# Reading a Tyrosine-Centred Interface: A Minibinder on a Fibronectin Type III Domain

One tyrosine on a strand of this target gathers more of the binder around it than any other residue. Two helices of the binder reach it, and much of what follows concerns what may stand beside it.

The target is a fibronectin type III domain-containing protein from Caldanaerobacter subterraneus subsp. tengcongensis. Such domains are small beta sandwiches. The binder is a minibinder of 94 residues. Structures and binding outcomes alike are computed here; nothing has been measured, and whether any of these designs binds is unknown.

Target sequence: MTVPDEPVGFWVESIPGNDHTLLLTWSETKGAKYYEIYLVSDSTYKFIASTDKLEYYVTNLSPNTKYTFALIAVNELGPSNFVTASSTTDRGGHHHHHH

Starting binder sequence: MSESDVDPNTLAGLAFRLQQIAKRPANGDDNIADDARDVLTKIVALASKIDGEFAGEMEAFKNSGDFTLDELEKHQKAFLQFVWLYRLRLRRAQ

Here is the predicted structure of the unmutated complex.
Amino acid sequence: MTVPDEPVGFWVESIPGNDHTLLLTWSETKGAKYYEIYLVSDSTYKFIASTDKLEYYVTNLSPNTKYTFALIAVNELGPSNFVTASSTTDRGGHHHHHH
Amino acid sequence: MSESDVDPNTLAGLAFRLQQIAKRPANGDDNIADDARDVLTKIVALASKIDGEFAGEMEAFKNSGDFTLDELEKHQKAFLQFVWLYRLRLRRAQ
Repeated sequence: MTVPDEPVGFWVESIPGNDHTLLLTWSETKGAKYYEIYLVSDSTYKFIASTDKLEYYVTNLSPNTKYTFALIAVNELGPSNFVTASSTTDRGGHHHHHH
Repeated sequence: MSESDVDPNTLAGLAFRLQQIAKRPANGDDNIADDARDVLTKIVALASKIDGEFAGEMEAFKNSGDFTLDELEKHQKAFLQFVWLYRLRLRRAQ
């Protein structure tokens, strides 16, 4: 048994009408028991959450702002390598543009 | 947090830097050795505040100058696990 493979299919999506949240999704990773999500900022990787699901909503973000996240898969032997993905939150006041 | 106050977020960033270096093909980047020495110097400085034995192993690697892809990958994976265990220890202490 080895540490999990690097996650694949890691994607970050904006949510129309929600300028403070991004949706992270990825594929099931062979060998993984759970996943850890990190926020990438300059030269640091800040831990956000652990989950055994294949998706995670990151909230309390700023509108119209690019965020980069990192993901690892973890099992009893330890972590996989990081993978990264980025997206930009929706614009503030988005609903005003529909009038 | 411990009195040493080593920031686990900084360690994770260094782990990612070392990962990027270990994945560069030798023919794709002519400054691999300089980048490896830079990141390993920072790793040794911070790791020495957590685990002197592990820091010594990373320093021996840095001083060896043997930055083949196999050696980089070996030490990159070891440091990644070190950072993950340190972060787990800090979470359990809260």

The tyrosine is the target's Tyr45. In the starting design, helix 1 of the binder lays Asn9, Ala12 and Phe16 against it, and Arg87 on helix 4 forms a hydrogen bond to its backbone. Helix 4 also reaches the target's Glu36, Phe47 and the loop from Leu77 to Phe82. Each candidate below is compared with the reference, meaning the best design so far.

## The Leu77 loop and the Phe82 patch

The first candidate carries Q81R, on helix 4. It would seem that Q81R leaves predicted affinity for the target about where it was, so the starting design remains the reference. The side chain of Gln81 forms a hydrogen bond to the backbone of the target's Leu77, and Arg81 forms one too. The likely reason for the tie is that either polar side chain can fill this role, while arginine's added charge finds no recorded partner.

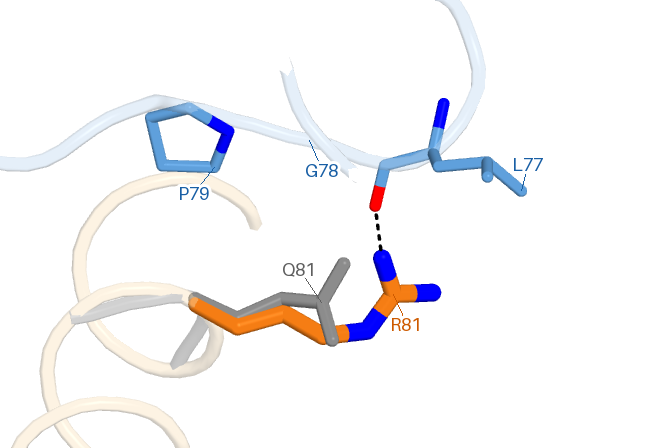
Close-up of Q81R with target residues Leu77, Gly78 and Pro79; the old side chain is gray, the new one orange and the target's residues blue. Only one of the repeated predictions is pictured each time, with dashes for its possible hydrogen bonds; the discussion ignores those that don't recur across predictions.

The next candidate joins F16R + Q81R. The pair is expected to weaken binding severely, and the reference stands. In the reference, Phe16 packs on the target's Tyr45, Phe82 and Thr84. For the variant the model settles on no reliable placement, so there are no new contacts to read. Because Q81R alone changes little, suspicion falls on F16R: a charged side chain probably suits this largely aromatic patch poorly.

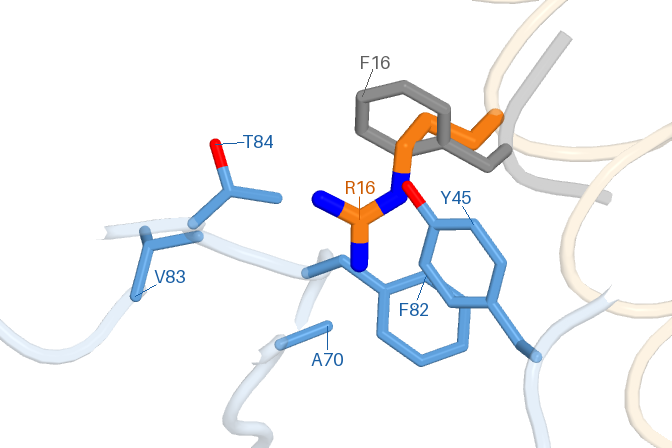
Close-up of F16R, laid onto the earlier design's pose, with target residues Tyr45, Ala70, Phe82, Val83 and Thr84.

## The stretch from Ser43 to Phe47

G13L places a larger side chain on helix 1. The predicted interaction between the target and the G13L variant is essentially unaffected, and the reference is unchanged. Gly13 makes only marginal contact with the target's Ser43, Thr44 and Tyr45, whereas Leu13 packs against all three. Binder residues Asn9 and Arg17 also gain hydrogen bonds, to the backbones of the target's Phe47 and Asp42 respectively. The contacts don't explain why these additions bring no predicted benefit. The lesson is that a longer list of contacts is not automatically a better interface.

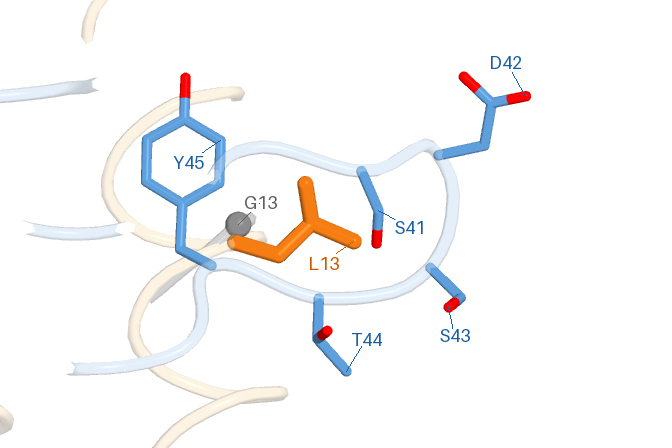
Close-up of G13L with target residues Ser41, Asp42, Ser43, Thr44 and Tyr45.

The next candidate is N9D + Q81N. It would seem that the pair leaves affinity for the target higher, by the model's estimate, and this design becomes the new reference. Asp9 keeps everything Asn9 had: packing on the target's Thr44, Tyr45 and Lys46, and a hydrogen bond between its backbone and that of Tyr45. Asn81, by contrast, loses the bond to Leu77 and merely skirts Leu77, Gly78 and Pro79. One plausible inference is that the negative charge of Asp9 suits the nearby positive Lys46. The two mutations arrive together, however, so neither can be credited alone.

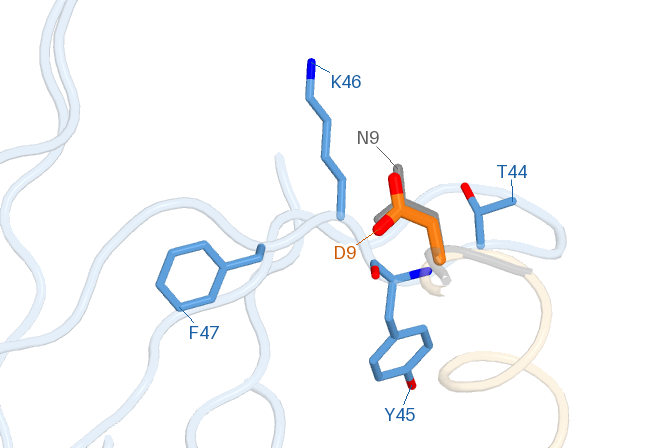
Close-up of N9D with target residues Thr44, Tyr45, Lys46 and Phe47.

F16L + L80F returns to the Phe82 patch. The double mutation is expected to weaken binding by a wide margin, so the reference holds. Before the change, Phe16 packs on the target's Tyr45, Phe82 and Thr84, while Leu80 on helix 4 packs on Pro79 and Phe82. Afterwards the model offers no dependable pose. Leucine is nonpolar but lacks phenylalanine's ring, which may matter beside Tyr45 and Phe82; the share belonging to L80F remains unknown.

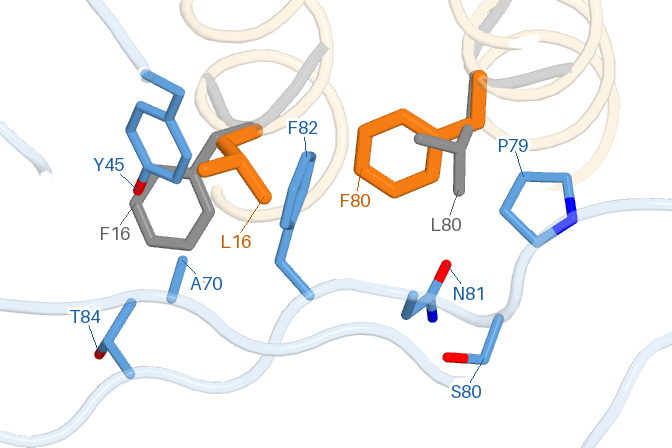
Close-up of F16L and L80F, laid onto the earlier design's pose, with target residues Tyr45, Ala70, Pro79, Ser80, Asn81, Phe82 and Thr84.

D9L + G13F alters two helix 1 positions. The modelled interaction between the target and this variant suffers greatly, and the reference is kept. Leu9 loses the backbone hydrogen bond with Tyr45 and only grazes the target's Tyr38 and Tyr45. Phe13 does pack on Ser43, Thr44 and Tyr45, and Phe16 reaches Val40. On helix 4, Arg87 gains a salt bridge with the target's Glu36, but Trp84 loses its hydrogen bond to Glu36, and Arg91 loses both its salt bridge there and its packing on Phe47. The losses on both helices plausibly outweigh the gains, though the pair cannot be separated.

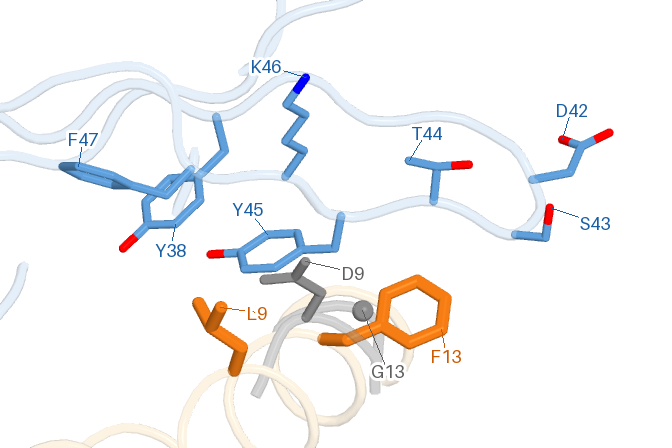
Close-up of D9L and G13F with target residues Tyr38, Asp42, Ser43, Thr44, Tyr45, Lys46 and Phe47.

D9E + A12Y follows. It would seem that the pair leaves predicted affinity for the target much lower, and the reference does not move. Glu9 preserves the backbone hydrogen bond with Tyr45 and the packing on Tyr45 and Lys46, losing only Thr44. Tyr12 gains a hydrogen bond to the target's Tyr38 and packs on Tyr38, Tyr45 and Phe82, where Ala12 has only slight contact with Tyr45 and Phe82. Meanwhile Arg87 picks up a salt bridge with Glu36, and Arg91 loses its own along with its packing on Phe47. The bulk of Tyr12 may disturb the fit of helix 4, but this pair cannot settle it.

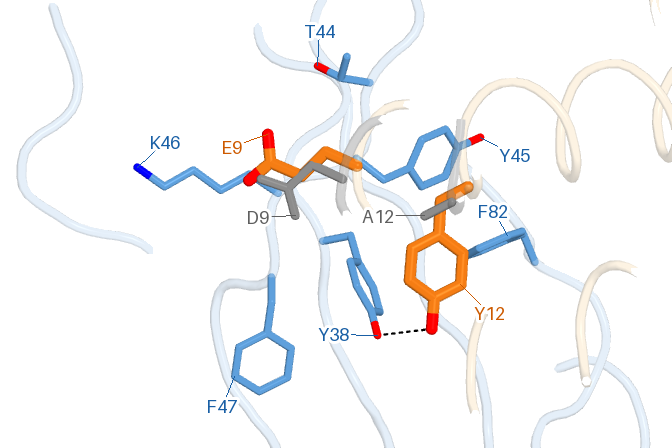
Close-up of D9E and A12Y with target residues Tyr38, Thr44, Tyr45, Lys46, Phe47 and Phe82.

## Glu36, Tyr38 and Phe47 beneath helix 4

R91M stands alone, near the end of helix 4. The mutation is expected to improve binding, and its carrier becomes the new reference. Arg91 forms a salt bridge with the target's Glu36 and packs on Phe47; Met91 gives up the salt bridge and keeps the packing. A reasonable inference is that a flexible, nonpolar side chain suits Phe47 well enough to repay the lost charge pair.

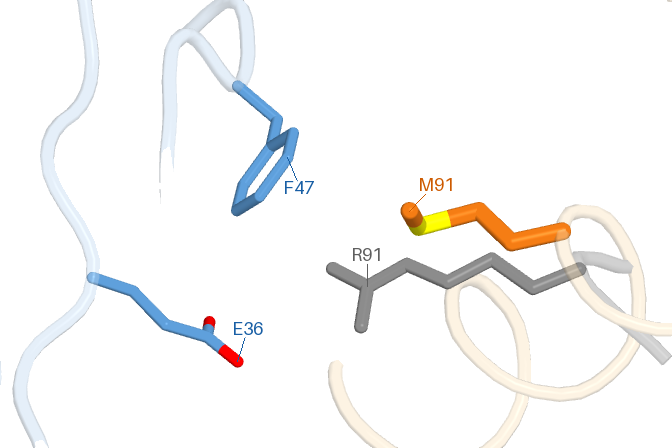
Close-up of R91M with target residues Glu36 and Phe47.

F16L + R87Y touches both helices. The predicted interaction between the target and this variant suffers heavily, so the reference persists. In that reference, Arg87 forms a salt bridge with the target's Glu36, a hydrogen bond to Tyr38 and packing on Phe47, while Phe16 holds its usual patch. The model finds no trustworthy pose for the variant. Tyrosine carries no positive charge to pair with Glu36, which may contribute, but the loss of Phe16 is tangled up with it.

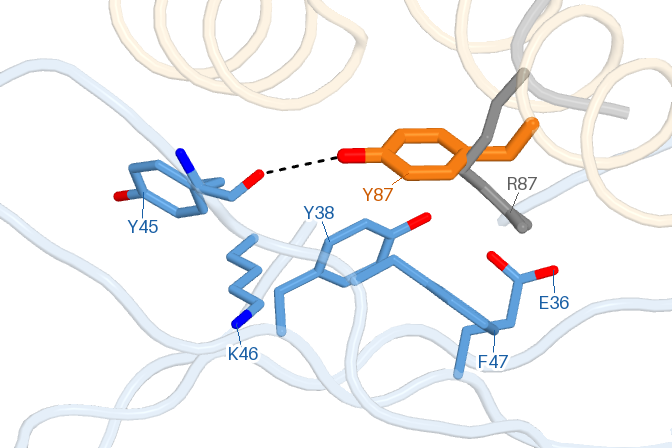
Close-up of R87Y with target residues Glu36, Tyr38, Tyr45, Lys46 and Phe47.

T10L + G13I goes back to helix 1. It would seem that the pair leaves affinity for the target far lower, according to the model, and the reference is retained. Thr10 and Gly13 have only light contact with the loop; Leu10 packs on the target's Thr44, and Ile13 on Ser43, Thr44 and Tyr45. Arg17 gains a hydrogen bond to the backbone of Asp42, while Ala12 loses its packing on Tyr45. Since G13L is nearly neutral earlier, nonpolar bulk at position 13 is not a sufficient explanation, and the contacts leave the size of the drop unexplained.

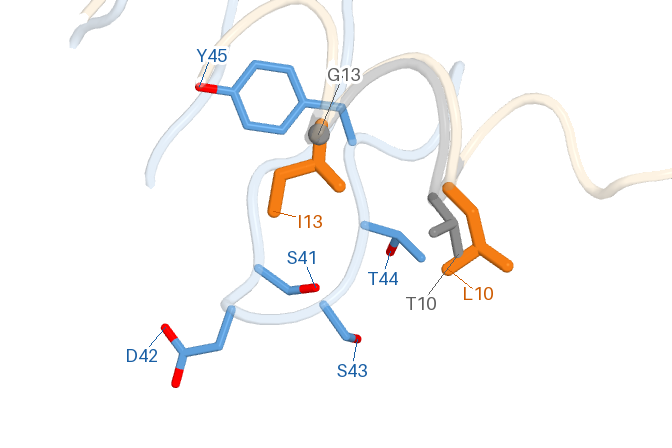
Close-up of T10L and G13I with target residues Ser41, Asp42, Ser43, Thr44 and Tyr45.

R87H is a single mutation on helix 4. It is expected to weaken binding strongly, leaving the reference in place. Arg87's salt bridge with Glu36, hydrogen bond to Tyr38 and packing on Phe47 all vanish, and His87 makes only faint contact with Tyr38. Histidine is shorter and mostly uncharged at neutral pH, so it is probably a poor partner for Glu36.

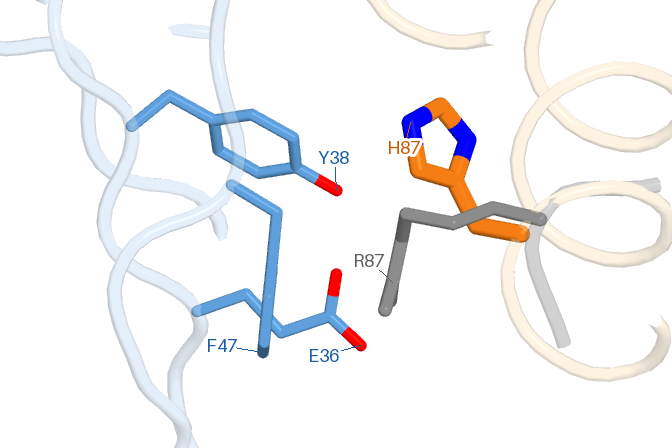
Close-up of R87H with target residues Glu36, Tyr38 and Phe47.

## Beside Tyr45, and out to the loop

A12W, also single, puts a large ring where the binder has a methyl group. The modelled interaction between the target and the A12W variant suffers badly, and the reference survives. Ala12 packs on Tyr45 alone; Trp12 packs on the target's Tyr38, Tyr45 and Phe82 and gains a hydrogen bond to Tyr38. Met91, however, loses its packing on Phe47. Size is the likely culprit: the new bulk may cost the interface its fit elsewhere.

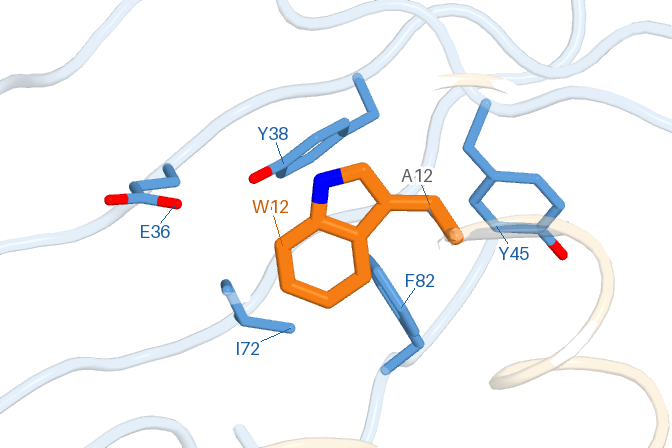
Close-up of A12W with target residues Glu36, Tyr38, Tyr45, Ile72 and Phe82.

A12S + F16I makes two smaller changes. It would seem that the pair leaves predicted affinity for the target much lower, and the reference stays. Ser12 packs on Tyr45 just as Ala12 does. Ile16 retains Tyr45 and Phe82 but loses Thr84, and Arg87 exchanges its packing on Phe47 for packing on Tyr38 and a hydrogen bond to the backbone of Tyr45. The missing ring at position 16 may be part of the reason, though the serine is not cleared.

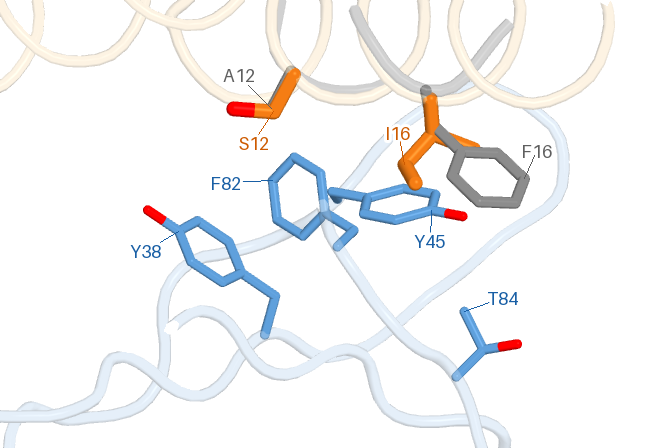
Close-up of A12S and F16I with target residues Tyr38, Tyr45, Phe82 and Thr84.

P25A + N81Q comes next. The pair is expected to improve binding, and it supplies the new reference. Position 25 has no steady contact with the target before or after. At position 81, glutamine restores the hydrogen bond to the backbone of Leu77, which the shorter asparagine does not make. That regained bond is a plausible source of the benefit, but P25A could contribute in ways the contacts do not show.

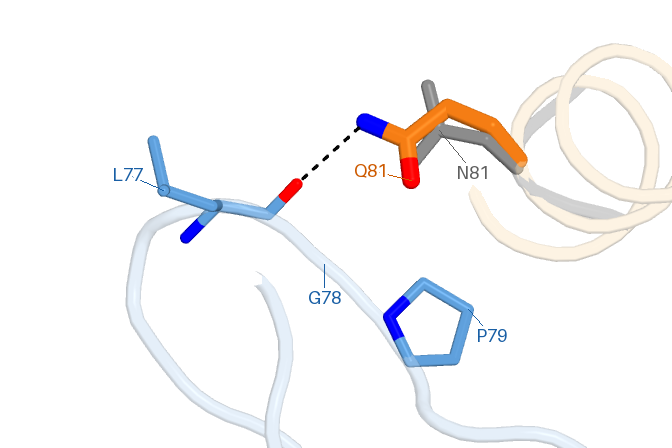
Close-up of N81Q with target residues Leu77, Gly78 and Pro79.

A12W + F16N brings tryptophan back in company. The predicted interaction between the target and this variant suffers greatly, and the reference is not displaced. Trp12 packs on Tyr38, Tyr45 and Phe82. Asn16 forms a hydrogen bond to Tyr45 and packs on it, but loses Phe82 and Thr84. A12W is already costly alone, so the added effect of the polar Asn16 cannot be sized.

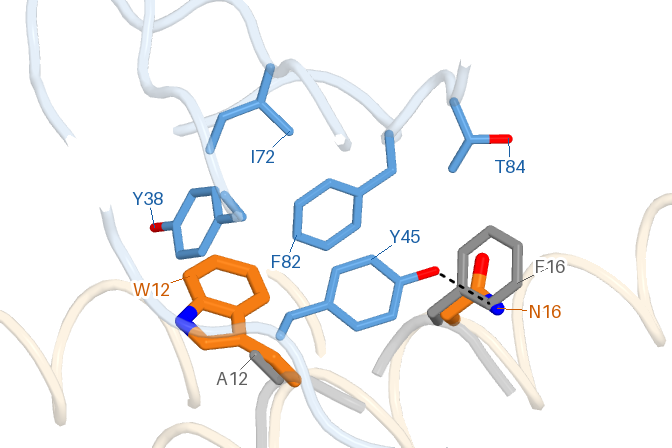
Close-up of A12W and F16N with target residues Tyr38, Tyr45, Ile72, Phe82 and Thr84.

A12E + W84M changes one residue on each helix. It would seem that the pair leaves affinity for the target far lower, as modelled, and the reference carries through. Ala12 packs on Tyr45; Trp84 forms a hydrogen bond to Glu36 and packs on Val74, Gly78 and Pro79. The variant has no pose worth interpreting. Methionine cannot supply tryptophan's hydrogen bond, and glutamate brings charge and size beside Tyr45; either could matter.

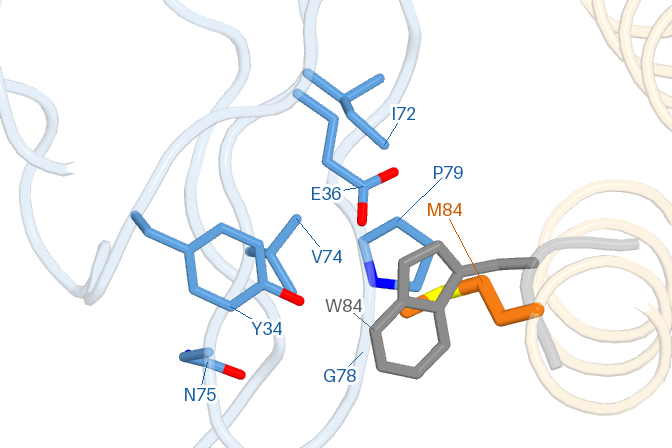
Close-up of W84M, laid onto the earlier design's pose, with target residues Tyr34, Glu36, Ile72, Val74, Asn75, Gly78 and Pro79.

## The whole interface

The best design overall is the one that P25A + N81Q produces. It differs from the start by N9D, P25A and R91M, with glutamine back at position 81, and its predicted binding is far better than the starting design's.

Final binder sequence: MSESDVDPDTLAGLAFRLQQIAKRAANGDDNIADDARDVLTKIVALASKIDGEFAGEMEAFKNSGDFTLDELEKHQKAFLQFVWLYRLRLMRAQ

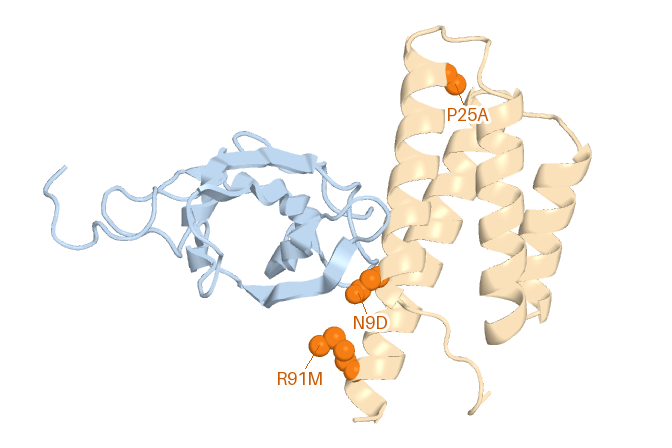
The whole final complex, with the target pale blue, the binder pale orange and the side chains that differ from the start shown as orange spheres.

## What this target wants from a binder

The predictions favor an aromatic residue at position 16, where phenylalanine meets Tyr45, Phe82 and Thr84. Arginine, leucine, isoleucine and asparagine all appear in much weaker candidates, though always alongside another mutation; the case against arginine is the clearest. Beside Tyr45, position 12 favors small alanine. Tryptophan fails there alone in the model, tyrosine and glutamate fail in pairs, and serine remains unresolved.

On helix 4, position 87 favors a long, positively charged arginine that can serve Glu36, Tyr38 and Phe47 together. Position 91 favors nonpolar methionine against Phe47, even at the price of a salt bridge. Position 81 favors a side chain long enough to reach the backbone of Leu77; glutamine and arginine look equivalent in the starting design.

Position 9 goes well with aspartate near Lys46, although its gain comes in a pair. Position 13 tolerates leucine without reward. Leu80 and Trp84 are changed only in company, so their separate worth is open, and Gln19, Lys23 and Gln76 keep their polar contacts untested. Above all, the predictions advise against buying new contacts around Tyr45 with bulk that may cost helix 4 its grip on Phe47.